# Side-chain swaps in a minibinder against a cyclase domain protein

The starting design is a 66-residue minibinder set against an adenylate/guanylate cyclase domain-containing protein from the Terrabacteria group.

Target sequence: MRSYGRSIEDRGDRFLTSMLFTDIVGSTALAATLGASKWKELLARHNERAERVIDRHHGRLVETTGDGLLALFDGAERAVRSAIAVRGAMNALELEIRQGVHTGEIELVGGGVRGIAVHLAARIMALAGAGEILVSSTVHDLVDASGLAFEDRGSHELKGFSGARQVFAVVEEKAALEEPAALEKAAAQG

Starting design: QRRMSDEELIRAVKKELVEYAGYDPEEVAHLKTLEDARAFLRKKARENSPVRFYYEYTLRYIDENA

Backbone model:
Amino acid sequence: MRSYGRSIEDRGDRFLTSMLFTDIVGSTALAATLGASKWKELLARHNERAERVIDRHHGRLVETTGDGLLALFDGAERAVRSAIAVRGAMNALELEIRQGVHTGEIELVGGGVRGIAVHLAARIMALAGAGEILVSSTVHDLVDASGLAFEDRGSHELKGFSGARQVFAVVEEKAALEEPAALEKAAAQG
Amino acid sequence: QRRMSDEELIRAVKKELVEYAGYDPEEVAHLKTLEDARAFLRKKARENSPVRFYYEYTLRYIDENA
């Protein structure tokens, strides 16, 4: 009832938050293959498991959009580490997702989330390929010294923002990335 | 009265889109009727699936205050 009478001209609480958007890659094709009943069951497992991971990282799931989610965190590192954990949990369900992370100011009005930063976060996710976690330059700068590794994904023009904005992909730790030769050697010996 | 006029609603929706969704005023200047506004919002909901909730919330606001 409250969301129904709310004036969009009202001002809610404004605060800085880190936003995680996710969606399931290939969900339309997967739903068609599984049929409505099995797809609904898989989506329920997806939502339940994602929420548990998000809660474990002290985040709050605030919207579900069919096969996608929006969660809020009070810190950028928590958001990124939650994204990594959510990806792992979804891989265990044989679901591939894409994710975007941005830190910016939002407003909560009658339980709804709004702000230009919300739209930026969603656009960053939309640039992500399957299995990718993309972050804004803001997030990258906030967590750069935390042991997380990133790859520069270049500059993109994003609606609602002047100029091109740099985005980064979350990658495995640099030590792990610098062992591909060892893995290739082991595979060749087997 | 207890409901907003069409003109008041259209103005509120345009202001919402400019302030919170990043539209230039020129991008929404053509919205002259409630049906124009609803058609725009439905189109944007389809085009911007991750933030569909935002456009659907704005559509509900029109319905509740028309």

The binder meets the target mainly through its first and third helices. On helix 1, E16 and Y20 engage the target's R114, and A21 lies against the target's H119. The binder's loop residues P50 and V51 cover the target's F21, while helix 3 presents F53, Y54, Y55 and Y61.

All structures and outcomes here are computed, with none measured in an experiment. Each round makes one or two swaps in the template, meaning the best design so far, and is compared with it.

## Round 1: A12→Y and Y57→K

A12, on helix 1, rests against the target's E9; Y57, on helix 3, has no consistent partner. Where does this variant stand relative to the template in predicted binding?

Behind it, so the template stays. Y12 makes no lasting contact, and K57 only grazes the target's V109. The binder shifts, parting its E16 from the target's I8 and its E19 from the target's R11. Either swap could be responsible.

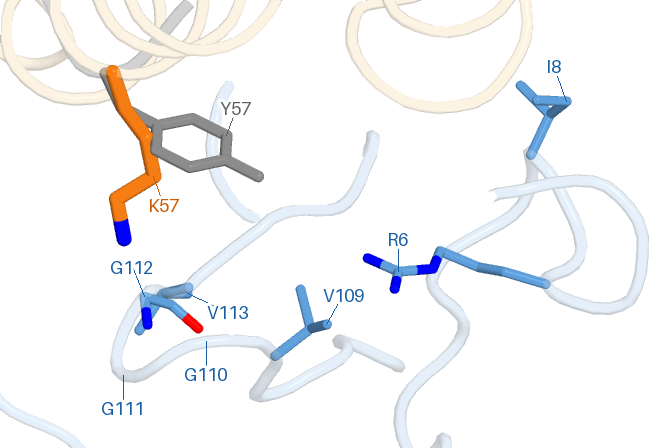
Y57→K near the target's I8 and V109, with the old side chain gray, the new one orange and target residues blue. Throughout, dashed lines are the polar contacts of just the one model drawn; the discussion ignores those that don't recur across predictions.

## Round 2: E16→D and R60→A

E16 touches the target's I8 and forms a salt bridge with its R114. R60, on helix 3, brushes the target's S3. Does this pair compromise predicted binding?

It does, and both swaps are dropped. D16 keeps the same partners and A60 has none, while the binder's Y20 loses its hydrogen bond to R114. The shorter acid may hold that arginine differently, but this round cannot separate the swaps.

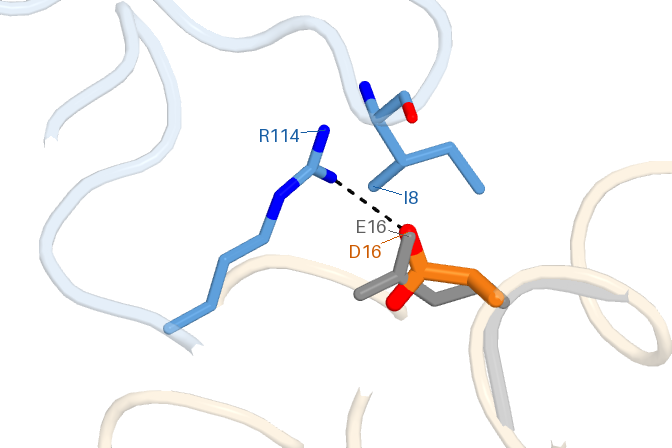
E16→D beside the target's I8 and R114.

## Round 3: Y20→F

Y20 lies against the target's E107 and R114, hydrogen-bonds to both and to its R11, and pairs backbone to backbone with its I116. What affinity change is expected?

None to speak of, and the template stands. F20 gives up the side-chain hydrogen bonds but keeps the packing and the backbone bond, and the binder's F53 gains the target's T65. The hydroxyl's bonds may be worth little more than those it could make with water.

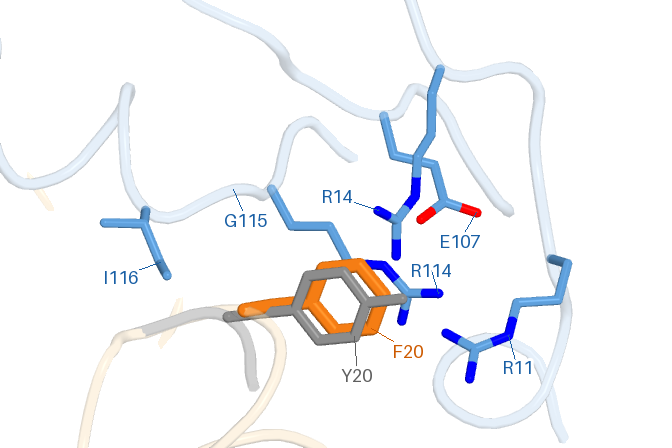
Y20→F among the target's R11, E107, R114 and I116.

## Round 4: G22→N

G22, in the loop after helix 1, makes only glancing contact with the target's I116 and G160. Is predicted binding lower or higher after the swap?

Higher, and N22 joins the template. It settles against I116 and hydrogen-bonds to the backbone of G160. Asparagine tolerates many of the turn shapes that glycine adopts, so it probably preserves the loop while adding an amide that reaches the target.

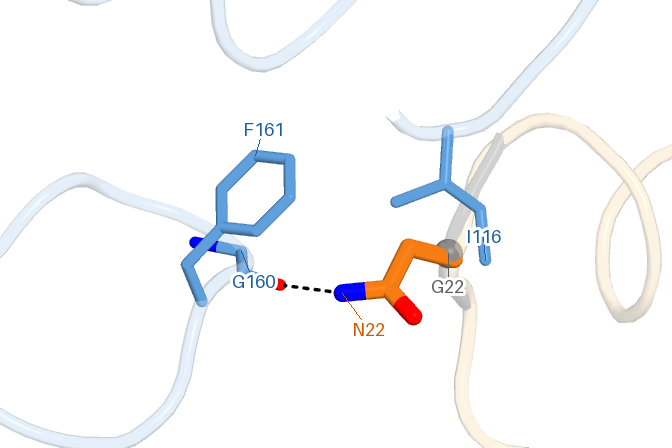
G22→N with the target's I116, G160 and F161.

## Round 5: F53→Y and Y55→E

On helix 3, F53 sits against the target's F21, E63 and L70, and Y55 against its H119. Is modelled binding worse or better with these swaps?

Much worse, and neither is kept. The binder cannot be placed reliably, so there are no new contacts to read. Burying a hydroxyl near nonpolar residues could be costly, as could trading a ring for a charge; the blame cannot be divided.

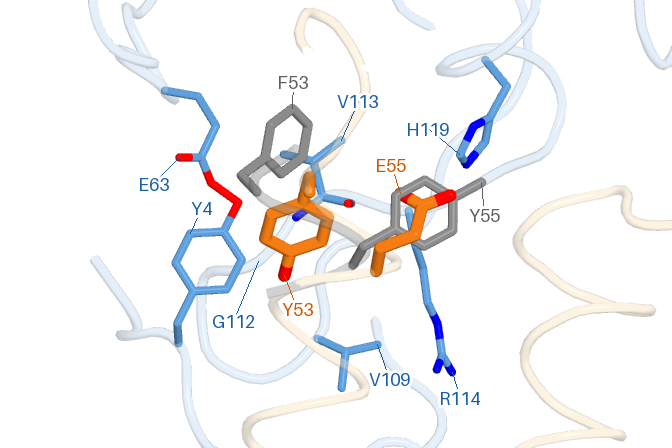
F53→Y and Y55→E, laid onto the earlier design's pose, near the target's E63, R114 and H119.

## Round 6: A21→L

A21, on helix 1, meets the target's H119 with its methyl group. How does the leucine variant compare with the template in predicted binding?

It falls far behind, and alanine stays. No trustworthy arrangement of the complex emerges. This single swap suggests that the space beside H119 is too tight for leucine's branched side chain.

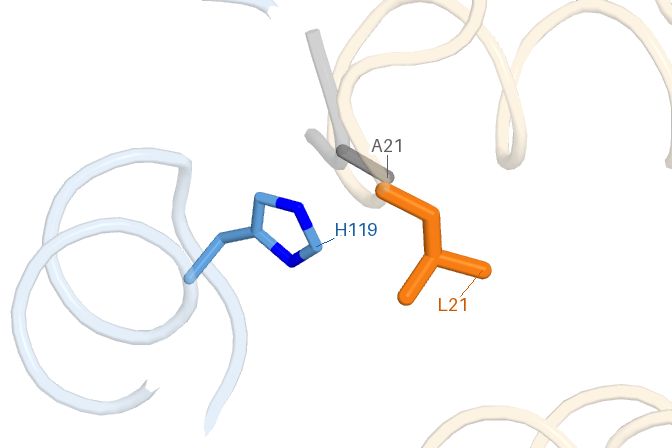
A21→L next to the target's H119.

## Round 7: Y57→W

In the present template, Y57 leans on the target's Y4. Does tryptophan here compromise predicted binding?

It doesn't; it strengthens it, and W57 enters the template. The new ring lies against the target's I8, V109, G112 and R114, and hydrogen-bonds to the backbone of its G110. Glycines leave backbone exposed, which likely suits a broad, flat indole with an NH to donate.

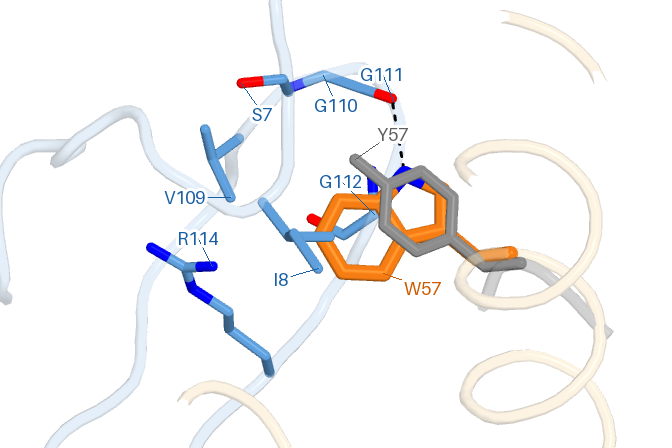
Y57→W with the target's I8, V109, G110, G112 and R114.

## Round 8: Y54→H

Y54, on helix 3, rests against the target's R114 and H119. What change in affinity is expected from histidine?

A decrease, so tyrosine stays. H54 hydrogen-bonds to H119 but loses the packing against both residues, and the binder's W57 loses its bond to the target's G110. Gains elsewhere, including a salt bridge from the binder's E47 to the target's K159, do not compensate. The smaller, more polar ring probably fills the site less well.

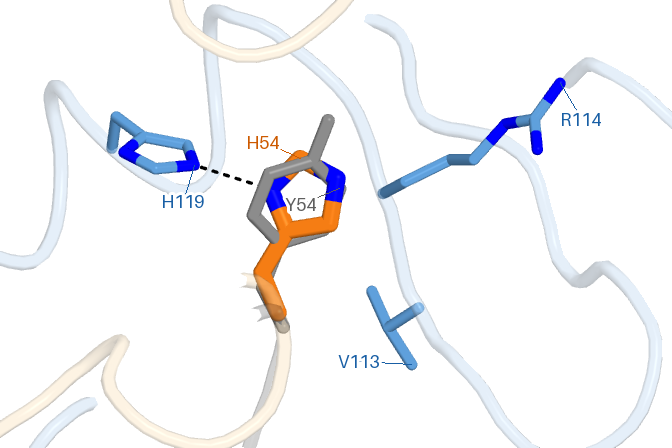
Y54→H near the target's R114 and H119.

## Round 9: Y20→F

With N22 and W57 in place, the binder's Y20 touches and hydrogen-bonds to the target's E107 and R114, and keeps its backbone link to the target's I116. Does predicted binding go down or up with phenylalanine?

Neither; it is essentially the same, and Y20 remains. F20 retains the R114 packing and the backbone link, while the binder's E19 gains a salt bridge to the target's R11. Contact with E107 appears dispensable.

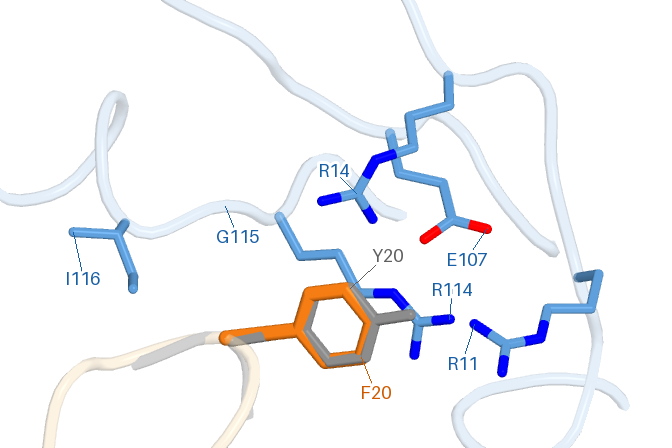
Y20→F beside the target's E107, R114 and I116.

## Round 10: E16→R and Y54→L

Both binder residues meet the target's R114. E16 pairs with its charge and also touches the target's I8; Y54 lies against it and the target's H119. Is predicted binding worse or better?

Far worse, with no dependable placement of the binder, and the pair is discarded. R16 would face a like charge, and L54 lacks a flat ring to lay against arginine. Either or both could explain the result.

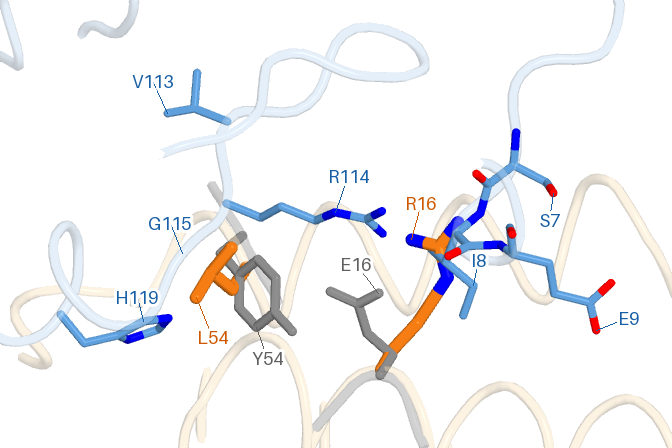
Y54→L and E16→R, laid onto the earlier design's pose, around the target's I8, R114 and H119.

## Round 11: E16→D

This time the swap comes alone, at the glutamate that touches the target's I8 and bridges to its R114. Where does the variant stand in computed binding?

Behind the template, which keeps E16. D16 holds both contacts, but the binder's W57 no longer lies against R114. Charge alone seems insufficient: glutamate's extra carbon may position the arginine where neighboring binder residues can use it.

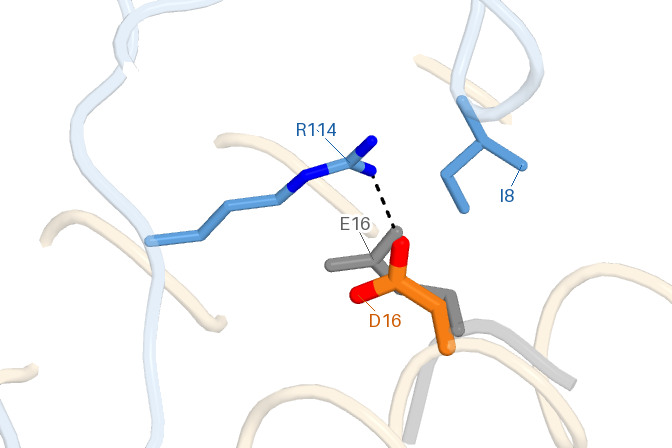
E16→D with the target's I8 and R114.

## Round 12: F53→H and W57→V

F53 touches the target's F21, E63, T65 and L70. W57 spans the target's I8, V109, G112 and R114 and bonds to its G110 backbone. Is predicted binding compromised?

Yes, severely, and both swaps are set aside. The prediction settles on no credible complex. Histidine is more polar than phenylalanine, and valine is far smaller than tryptophan, so helix 3 plausibly loses much of its grip, though neither swap is isolated.

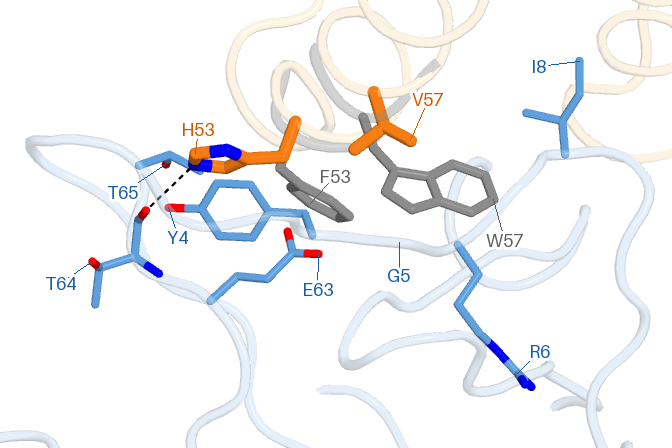
F53→H and W57→V near the target's I8, E63 and T65.

## Round 13: F53→W

Here only F53 changes, in its site among the target's F21, E63, T65 and L70. What is the expected effect on affinity?

Hardly any, and F53 stays. W53 keeps E63 and L70 but trades F21 and T65 for the target's V113 and V118. Elsewhere, the binder's E19 and E47 gain salt bridges, while its W57 loses the target's G110 and G112. The larger ring seems to fit, with gains and losses roughly cancelling.

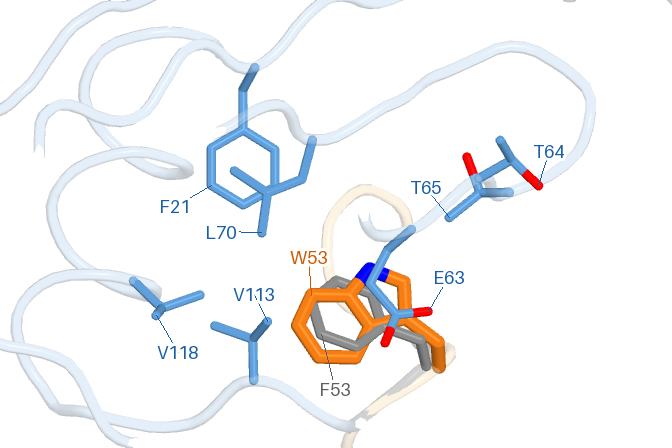
F53→W among the target's F21, E63, L70, V113 and V118.

## Round 14: M4→K and T58→I

M4, in the binder's opening loop, just reaches the target's E9. T58, on helix 3, has no regular contact. Is modelled binding lower or higher after these swaps?

Higher, and both pass into the template. K4 lies along E9 and forms a salt bridge with it, while I58 meets the target's I8. The binder's Y61 also gains a hydrogen bond to E9, and its W57 reaches the target's S7. Matching charge and added nonpolar contact are both plausible contributors, in unknown shares.

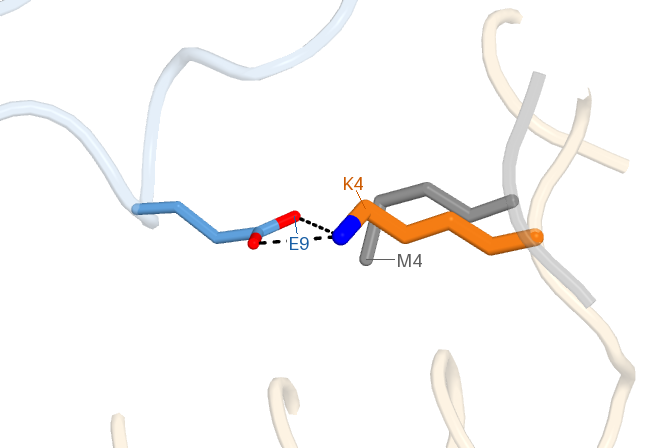
M4→K beside the target's E9.

## Round 15: Y20→F

The binder's Y20 now lies against the target's R114 alone, still hydrogen-bonding to it, to the target's E107 and to the backbone of its I116. Is predicted binding worse or better without the hydroxyl?

It is effectively unchanged, as is the template. F20 keeps the R114 contact and the backbone bond, which again suggests that these matter more than the hydroxyl.

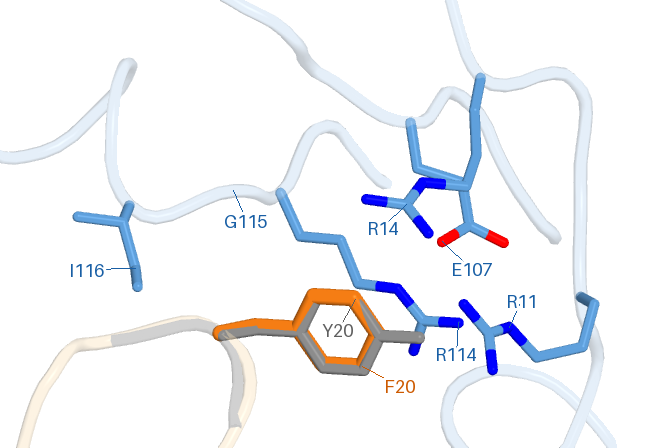
Y20→F near the target's E107, R114 and I116.

## Round 16: Y54→E

The binder's Y54 still sits against the target's R114 and H119. Where does glutamate leave the variant in predicted binding?

Far behind the template, so it is not adopted. E54 hydrogen-bonds to H119 but makes no salt bridge with R114, and the ring's packing is gone. The binder's W57 loses the target's G110 and G112, and its K4 loses packing against the target's E9. As with histidine, a polar bond seems a poor substitute for tyrosine's broad face.

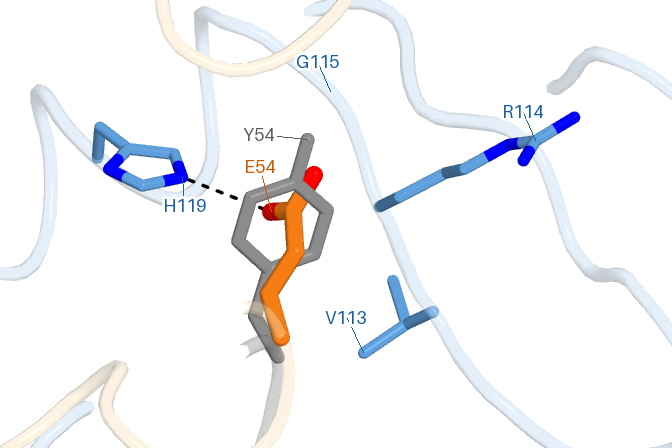
Y54→E with the target's R114 and H119.

## Round 17: Y61→F

Y61, late in helix 3, touches the target's R6, I8 and E9 and hydrogen-bonds to E9. Does phenylalanine compromise computed binding?

No, it is intact, though with no clear gain Y61 remains. F61 keeps I8 and E9 and touches the target's G5 instead of R6, while the binder's E64 picks up the target's Y4. The ring probably supplies most of this position's value.

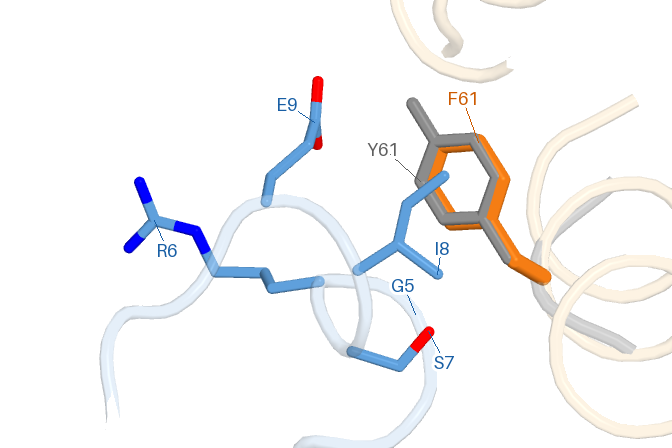
Y61→F alongside the target's G5, R6, I8 and E9.

## Round 18: Y20→F and S49→G

The binder's Y20 has its familiar contacts with the target's E107, R114 and I116. S49, in the loop before helix 3, skims the target's T65. What affinity change is expected?

Nothing appreciable, and the template is retained. F20 lies against the target's R11 and R114 and keeps the backbone bond, while G49 makes no sustained contact. The serine's light touch apparently contributes little.

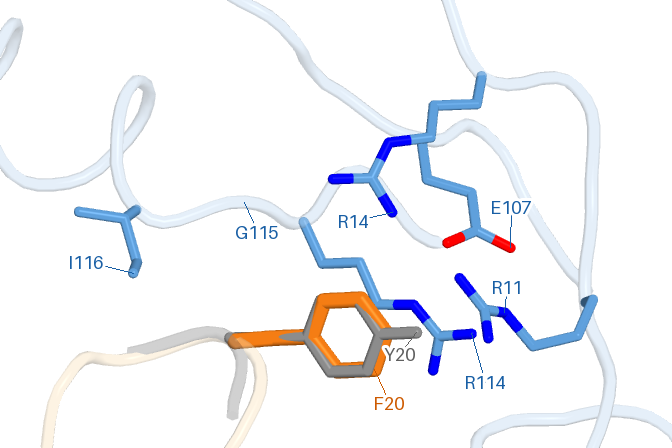
Y20→F amid the target's R11, E107, R114 and I116.

## The resulting design

The best design overall comes from round 14 and carries M4→K, G22→N, Y57→W and T58→I. It is predicted to bind far better than the start, with a confidently modelled interface.

Final design: QRRKSDEELIRAVKKELVEYANYDPEEVAHLKTLEDARAFLRKKARENSPVRFYYEWILRYIDENA

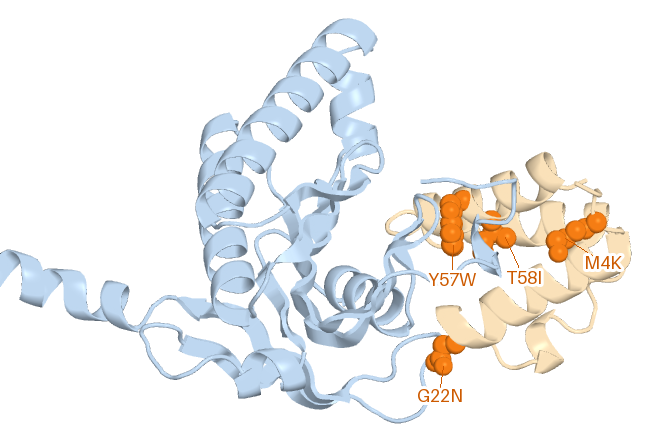
The whole final complex, with the target pale blue, the binder pale orange and side chains that differ from the start as orange spheres.

## What this target wants from a binder

The predictions favor a binder that surrounds the target's R114 and covers its H119. On the binder, that means glutamate rather than aspartate at 16, a tyrosine or phenylalanine ring at 20, tyrosine at 54, and tryptophan at 57, reaching the target's backbone at G110. Binder position 53 accepts phenylalanine or tryptophan against the target's L70, while position 21 appears to need a small side chain.

Around this core, the models favor asparagine at binder position 22 for the target's G160 backbone, and tyrosine or phenylalanine at 61. Lysine at 4 and isoleucine at 58, facing the target's E9 and I8, are favored as a pair.

The predictions argue against leucine's bulk at 21 and against histidine or glutamate at 54. Tyrosine or histidine at 53, glutamate at 55, arginine at 16, leucine at 54 and lysine or valine at 57 all fare poorly, but only in pairs, so each is merely suspect. Across these rounds, well-fitted rings appear to matter more than the hydrogen bonds their hydroxyls make.